Researcher: The target is a looped-hinge helix DNA binding domain of the AbrB family, from Mesotoga: MSTRLLRPTERGQITIPKEARDKLKITPDSRFKVSVEGDKIIYQLVSPFDMIVKEFQKEAEARGYTKEELENELEKVRKKLFKEIYDESDD

The starting antibody Fv, numbered sequentially along each chain, is: VH: EVQLVQSGAEVKKPGASVKVSCKASGYNFTFYYMSWVRQAPGQRLEWMGYINPLNGRTKYNEKFTGRVTITRDTSASTAYMELSSLRSEDTAVYYCARDAGPLGFLLGGAFAYWGQGTLVTVSS VL: DIQMTQSPSSLSASVGDRVTITCRASQDISNNLNWYQQKPGKAPKLLLYYASRLESGVPSRFSGSGSGTDYTLTISSLQPEDFATYFCQQSYSRRYTFGGGTKVEIK

The two are predicted to dock like this:
Amino acid sequence: MSTRLLRPTERGQITIPKEARDKLKITPDSRFKVSVEGDKIIYQLVSPFDMIVKEFQKEAEARGYTKEELENELEKVRKKLFKEIYDESDD
Amino acid sequence: EVQLVQSGAEVKKPGASVKVSCKASGYNFTFYYMSWVRQAPGQRLEWMGYINPLNGRTKYNEKFTGRVTITRDTSASTAYMELSSLRSEDTAVYYCARDAGPLGFLLGGAFAYWGQGTLVTVSS
Amino acid sequence: DIQMTQSPSSLSASVGDRVTITCRASQDISNNLNWYQQKPGKAPKLLLYYASRLESGVPSRFSGSGSGTDYTLTISSLQPEDFATYFCQQSYSRRYTFGGGTKVEIK
């Protein structure tokens, strides 16, 4: 991507460029970690794995899963997520 | 607050198709399977199929195979159910229902949240 | 398909009564049994999952028991807002099936 100058609105809003939204597959459900380093603002896209694993752990705690049951289920979840997110083949 | 809001009631003639929408809010749409369930007047609930909104993969009740298509639009947090070749016995209330567990884990197949229902009437 | 049979199909009871509804599966479903309440013109509401676990926000007068093929929903002290139809549903198979329902009416 070439360098672009962006102007924030009065409320400090900047639009993520369409090229970046398309490349990173950003949706309204996407989340970012935001930090400041010197004169840079860094927006880091939160991995779907991290978000889903947190949601899974929250639901498992609410449902009274033991630590062993949770660890076994998390391994299965990570394997399934990897295949579903990064498997670009329909087969 | 999880909400599932469905499109409005429909009146159709035999042989037509209907497409019902279900807009989700209050949770991460791609993390939970969405099912479609119908209820004809005075009858039991009948599961039609589900979609995994993360990858778009579906499973259908074989009773409806060839007539039902479930899709989603992740940018709109919306699932769709289309039923073709409508018959009078397809007159029912159609519900979308979210799975209780993420990606079908943690007691998948319990339906914790339901849309308000969409009445589809098929008459000549 | 796993067939779900509920009994009774209807019952009449007074406020304060203990109400028991039975659900039988055509095969062992290993506690993959969910219970719903449905009022006229409304969507079902999940009450219990995994046979006996209470869904958040559901009153403690609702309880579930059973194993294998035979499951029971109990309302310990019937309240006016509990007049509804109750359904069981198995989630052992991904071909989810529902019971025919039990209508609970005020005497």

Modeller: All structures and binding effects here are computed, not measured.

Researcher: Heavy Asn28, in CDR-H1, has no assignable contacts because the starting complex cannot be modelled confidently. Does the Asn28Ser mutant show enhanced predicted affinity?

Modeller: Yes, enhanced. Serine rests against target Asp29, where a small side chain may fit more easily. This mutant becomes the parent sequence.

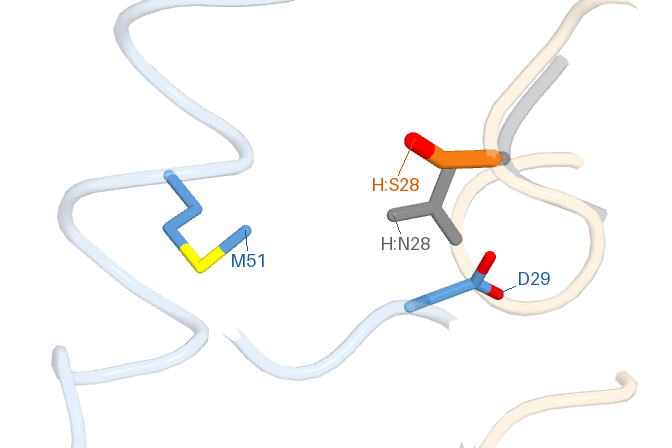
Heavy Asn28Ser beside target Asp29 and Met51, with the old side chain gray, the new orange and the target blue. Only one of the repeated predictions is pictured each time, with dashes for its possible hydrogen bonds; some don't hold up in repeat predictions, and the text doesn't count them.

Researcher: Heavy Asn55 in CDR-H2 grazes target Glu84, and heavy Gly101 in CDR-H3 has no steady contact. Rate Asn55Val with Gly101Phe as positive, negative or null for predicted affinity.

Modeller: Strongly positive, and both carry forward. Valine only brushes target Glu84 and Ile85, while phenylalanine lies against Phe56, Glu59, Ala60, Arg63 and Tyr65. Filling that partly hydrophobic patch probably helps, though neither swap is isolated.

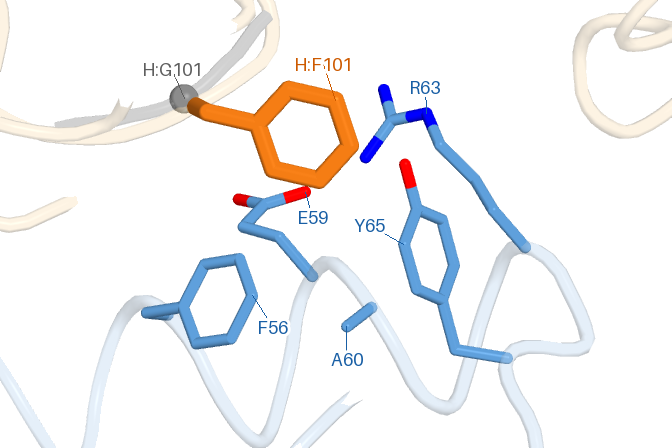
Heavy Gly101Phe with target Phe56, Glu59, Ala60, Arg63 and Tyr65.

Researcher: Heavy Phe31 touches target Asp29, Met51, Ile52 and Glu55; heavy Leu54 touches Ile85. Do Phe31Trp and Leu54Phe compromise modelled recognition?

Modeller: No, recognition improves, and both are kept. Each holds its contacts; tryptophan adds target Pro48, and phenylalanine adds Lys25 and Pro48. Larger rings seem to cover this nonpolar surface better.

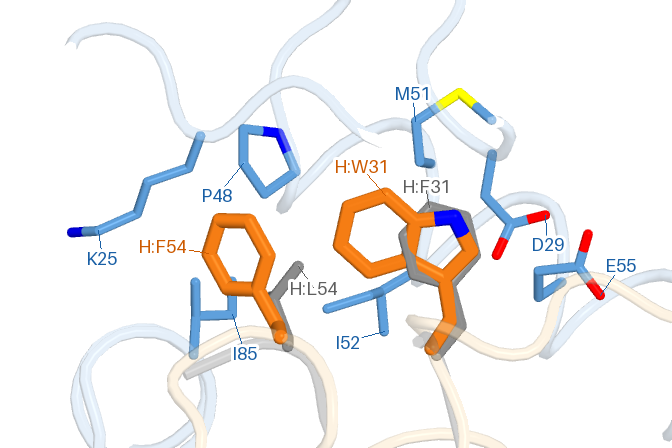
Heavy Phe31Trp and Leu54Phe with target Lys25, Pro48, Met51, Ile52 and Ile85.

Researcher: In CDR-L2, light Arg53 contacts target Tyr65 and salt-bridges Glu69, while light Ser56 grazes Ala62 and Arg63. Heavy Tyr113 grazes Glu59 and Arg63. Is predicted binding enhanced by light Arg53Ile and Ser56Tyr with heavy Tyr113Leu?

Modeller: No, diminished. The new tyrosine settles against target Ala62 and Arg63, but leucine loses contact and isoleucine cannot pair with Glu69, a plausible cost.

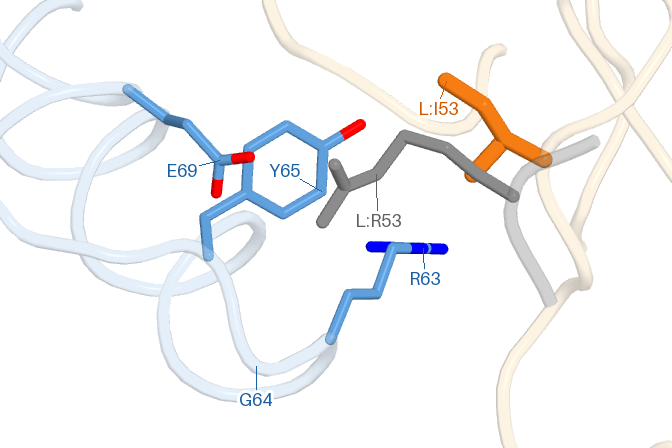
Light Arg53Ile near target Tyr65 and Glu69.

Researcher: Heavy Ser28 touches target Asp29 and now hydrogen-bonds to Glu55. Heavy Pro102 sits against Ile52, Glu55 and Phe56. Does Ser28Tyr with Pro102Ile show enhanced predicted affinity?

Modeller: No, sharply diminished, with no reliable placement on the target. Tyrosine may crowd its site, or CDR-H3 may need proline's rigidity.

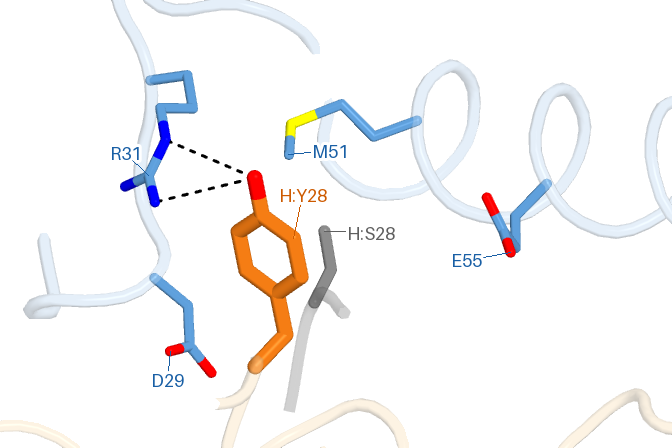
Heavy Ser28Tyr near target Asp29, Arg31, Met51 and Glu55.

Researcher: Heavy Trp31 spans target Asp29, Pro48, Met51, Ile52 and Glu55, and heavy Tyr33 hydrogen-bonds to Glu84. How do Trp31Gln and Tyr33Pro rate for predicted affinity?

Modeller: Strongly negative, and the docking becomes uncertain. Glutamine lacks the broad ring and proline the hydroxyl, so two anchors probably go together.

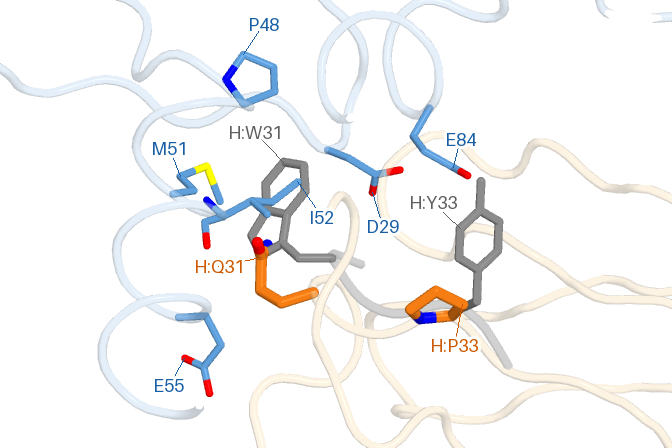
Heavy Trp31Gln and Tyr33Pro with target Pro48, Met51, Ile52 and Glu84.

Researcher: Heavy Ser28, Tyr32 and Tyr33 hydrogen-bond to target Glu55, Glu55 plus Glu59, and Glu84, respectively. Do Ser28Asn, Tyr32Asn and Tyr33Arg compromise modelled recognition?

Modeller: Yes, severely, leaving no trustworthy arrangement. I suspect they disrupt CDR-H1's hydrogen bonding to these helical glutamates.

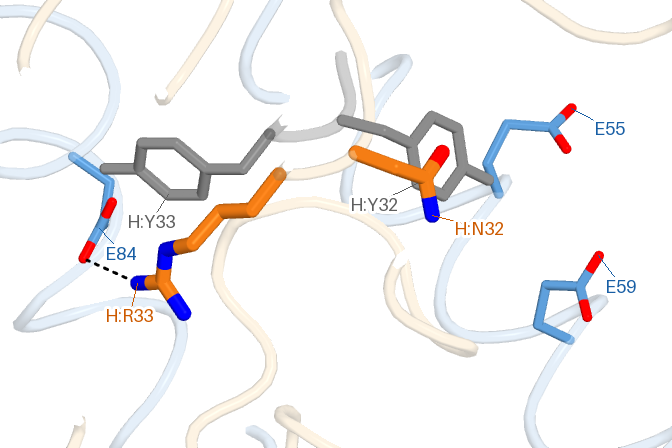
Heavy Tyr32Asn and Tyr33Arg with target Glu55, Glu59 and Glu84.

Researcher: Heavy Ser28 lies by target Asp29 and Glu55, and heavy Gly104 skims Glu84. Is predicted binding enhanced by Ser28Asp with Gly104Asp?

Modeller: No, greatly diminished, with no dependable model of the complex. Both swaps put negative charge beside acidic target residues, so repulsion is likely.

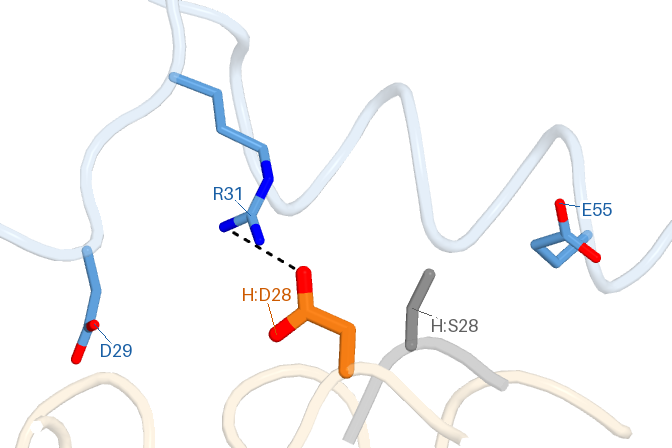
Heavy Ser28Asp near target Asp29, Arg31 and Glu55.

Researcher: Heavy Leu103 touches target Ile52, light Arg94 in CDR-L3 salt-bridges Glu84, and heavy Ser28 bonds to Glu55. Does heavy Ser28Lys and Leu103Phe with light Arg94Tyr show enhanced predicted affinity?

Modeller: No, diminished. Phenylalanine adds target Leu81, Glu84 and Ile85, but lysine and tyrosine lose contact. Heavy Phe29 and Thr30 also lose hydrogen bonds to the target's Thr27–Asp29 loop, which may outweigh the added packing.

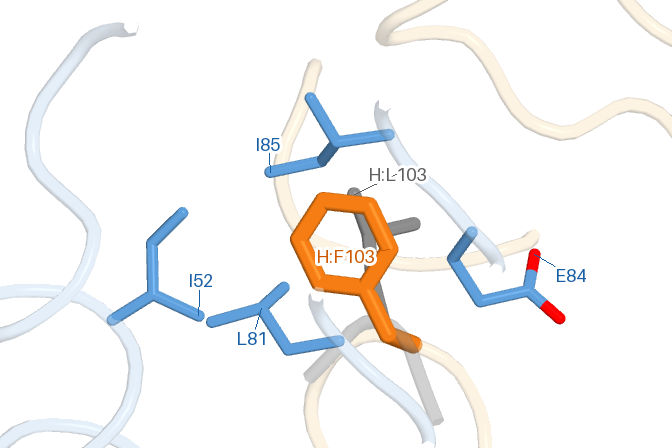
Heavy Leu103Phe with target Ile52, Leu81, Glu84 and Ile85.

Researcher: Heavy Thr30 hydrogen-bonds to target Thr27 and Asp29, heavy Tyr113 grazes Glu59 and Arg63, and light Arg53 pairs with Glu69. Rate heavy Thr30Val and Tyr113Val with light Arg53Ser for predicted affinity.

Modeller: Negative, most likely. Heavy Val30 has threonine's shape without its hydroxyl and only skims the target loop, while the other two lose contact. The missing polar bonds probably matter.

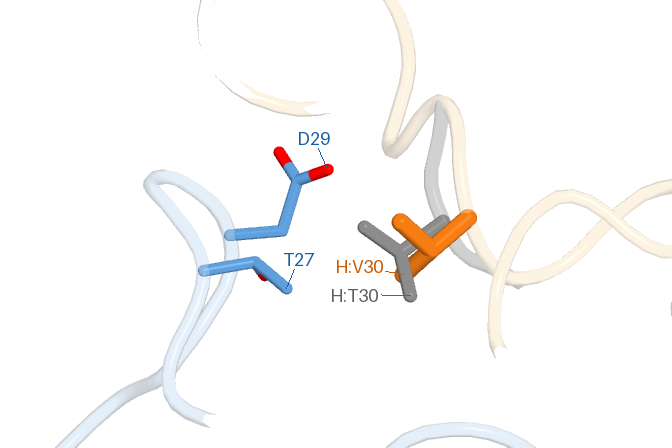
Heavy Thr30Val with target Thr27 and Asp29.

Researcher: Heavy Tyr32 bonds to target Glu55 and Glu59, and light Arg94 pairs with Glu84. Do heavy Tyr32His and light Arg94Gly compromise modelled recognition?

Modeller: No, it is about the same, so the parent sequence stands. Histidine keeps the bond to target Glu55 and still touches Glu59. Glycine makes no steady contact, but heavy Asn52 and Arg57 engage Glu84, perhaps compensating.

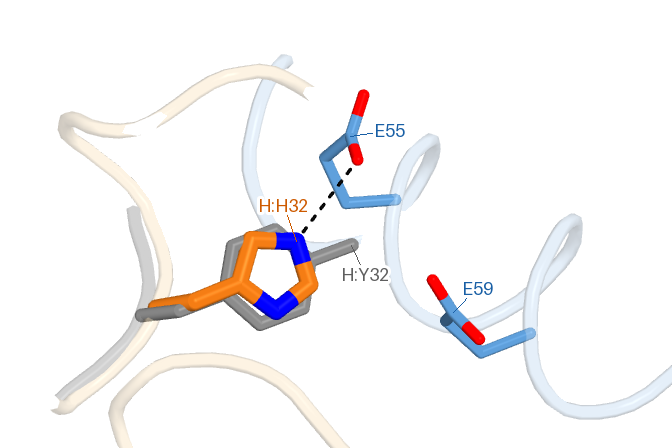
Heavy Tyr32His with target Glu55 and Glu59.

Researcher: Heavy Ser28 bonds to target Glu55, and heavy Tyr33 to Glu84. Is predicted binding enhanced by just Ser28Asn and Tyr33Arg?

Modeller: No, diminished. Asparagine loses contact, and arginine salt-bridges target Glu84 but approaches Lys80, which may repel it. The same pair fared much worse with heavy Tyr32Asn added, suggesting that ring matters.

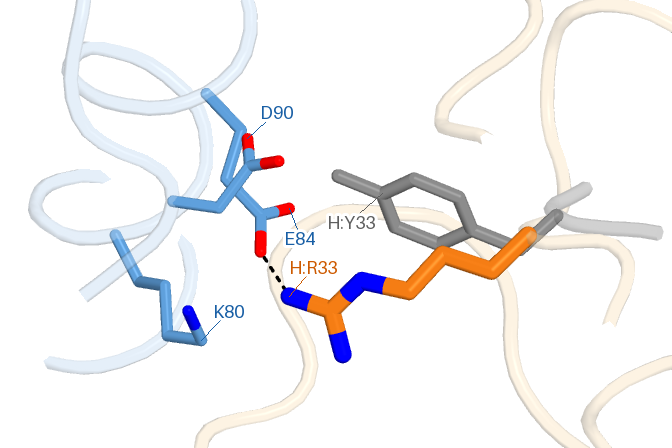
Heavy Tyr33Arg with target Lys80, Glu84 and Asp90.

Researcher: Heavy Phe105, in CDR-H3, hardly reaches target Lys80. Does Phe105Pro show enhanced predicted affinity?

Modeller: No, comparable, and it is not kept. Proline rests on target Val77 and Lys80, so the aromatic ring appears dispensable.

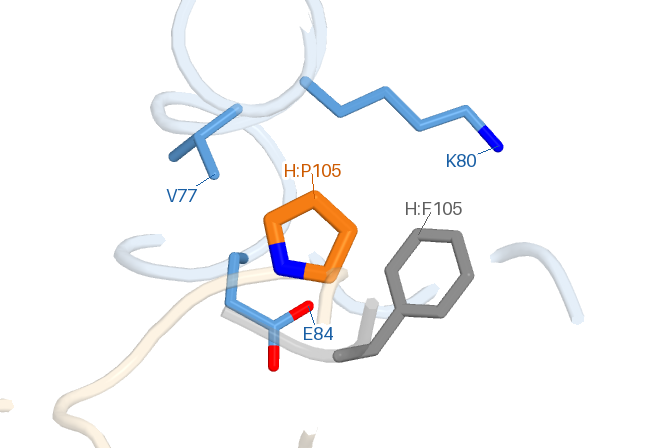
Heavy Phe105Pro with target Val77, Lys80 and Glu84.

Researcher: Heavy Pro53 has no steady contact, heavy Phe105 grazes target Lys80, and light Arg94 pairs with Glu84. Rate heavy Pro53Ser and Phe105Pro with light Arg94Asn for predicted affinity.

Modeller: Positive, most likely, and all three join the parent sequence. None steadily touches the target, so their contacts don't explain it. The loops may settle differently, as heavy Thr30 gains packing on target Thr27 and heavy Leu103 on Phe56.

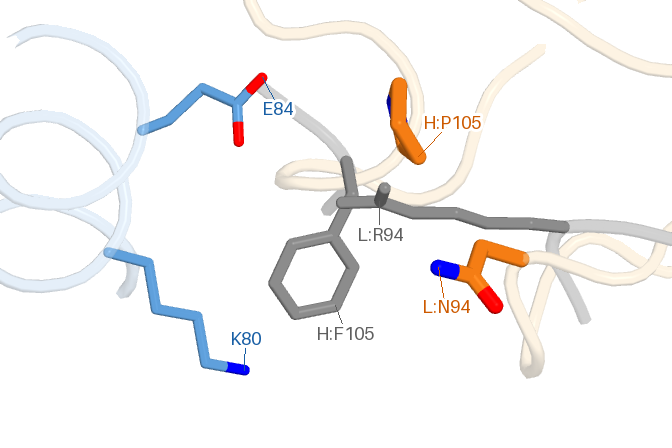
Heavy Phe105Pro and light Arg94Asn near target Lys80 and Glu84.

Researcher: Heavy Thr30 bonds to target Thr27 and Asp29, and heavy Tyr32 to Glu55 and Glu59. Do Thr30Ile and Tyr32Asn compromise modelled recognition?

Modeller: Yes, severely. Isoleucine merely brushes target Asp29 and Arg31, and asparagine seems too short to reach the glutamates. Neighbouring heavy residues also lose their hold on target Asp29.

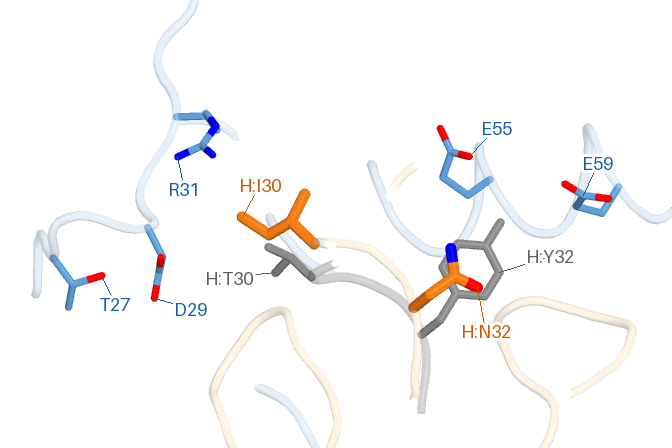
Heavy Thr30Ile and Tyr32Asn with target Thr27, Asp29, Glu55 and Glu59.

Researcher: Heavy Trp31 covers the target patch around Pro48 and Met51, and heavy Phe101 the one from Phe56 to Tyr65. Is predicted binding enhanced by Trp31Phe with Phe101Leu?

Modeller: No, greatly diminished. Phenylalanine misses target Pro48, leucine misses Arg63 and Tyr65, and heavy Thr30 and Tyr32 each lose a hydrogen bond. Hydrophobicity without sufficient reach seems inadequate.

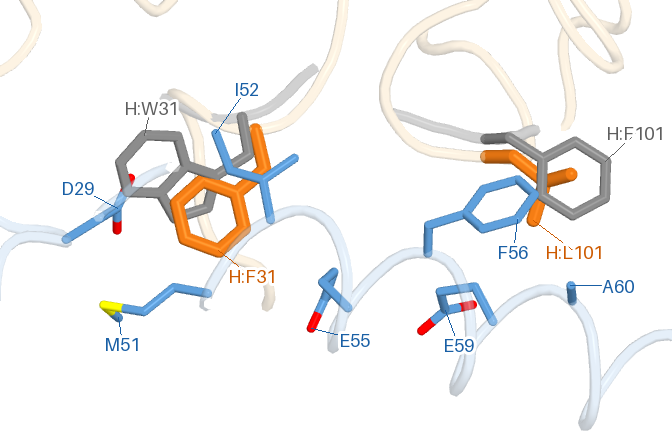
Heavy Trp31Phe and Phe101Leu with target Met51, Ile52, Phe56 and Ala60.

Researcher: Which design is best overall?

Modeller: The one with heavy Asn28Ser, Phe31Trp, Pro53Ser, Leu54Phe, Asn55Val, Gly101Phe and Phe105Pro, plus light Arg94Asn. Its modelled interface is confident and its predicted binding far better than the start's: VH: EVQLVQSGAEVKKPGASVKVSCKASGYSFTWYYMSWVRQAPGQRLEWMGYINSFVGRTKYNEKFTGRVTITRDTSASTAYMELSSLRSEDTAVYYCARDAFPLGPLLGGAFAYWGQGTLVTVSS VL: DIQMTQSPSSLSASVGDRVTITCRASQDISNNLNWYQQKPGKAPKLLLYYASRLESGVPSRFSGSGSGTDYTLTISSLQPEDFATYFCQQSYSNRYTFGGGTKVEIK

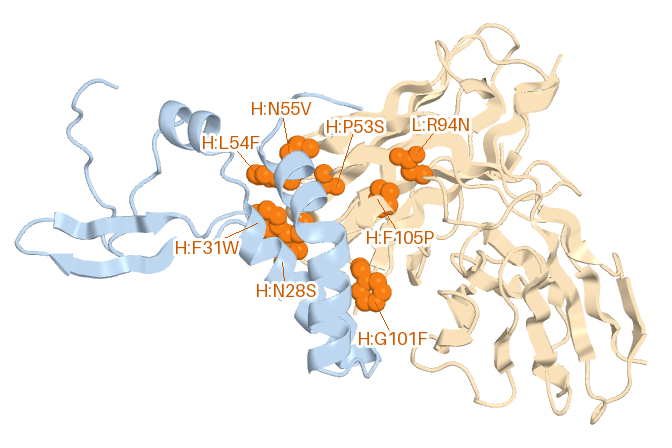
The final complex, target pale blue and binder pale orange, with side chains that differ from the start as orange spheres.

Researcher: What does this target want from a binder?

Modeller: The predictions favor large aromatics on its nonpolar patches: heavy Trp31 and Phe54 around target Pro48, and heavy Phe101 between Phe56 and Tyr65. Heavy Pro102, Leu103, Leu106 and Leu107 add hydrophobic packing along the helices.

They also favor hydrogen-bond donors facing its acidic residues: small heavy Ser28 and Thr30 at the Asp29 loop, heavy Tyr32 or perhaps histidine at Glu55 and Glu59, and heavy Tyr33 at Glu84. Light Arg53 supplies a charge partner for target Glu69, while light Arg94 and heavy Phe105 appear replaceable.

They disfavor acids beside target carboxylates, larger residues at heavy 28, losing the hydroxyl at heavy 30, arginine near target Lys80, and shrinking the aromatic anchors. Most swaps come in groups, so these individual preferences remain inferences.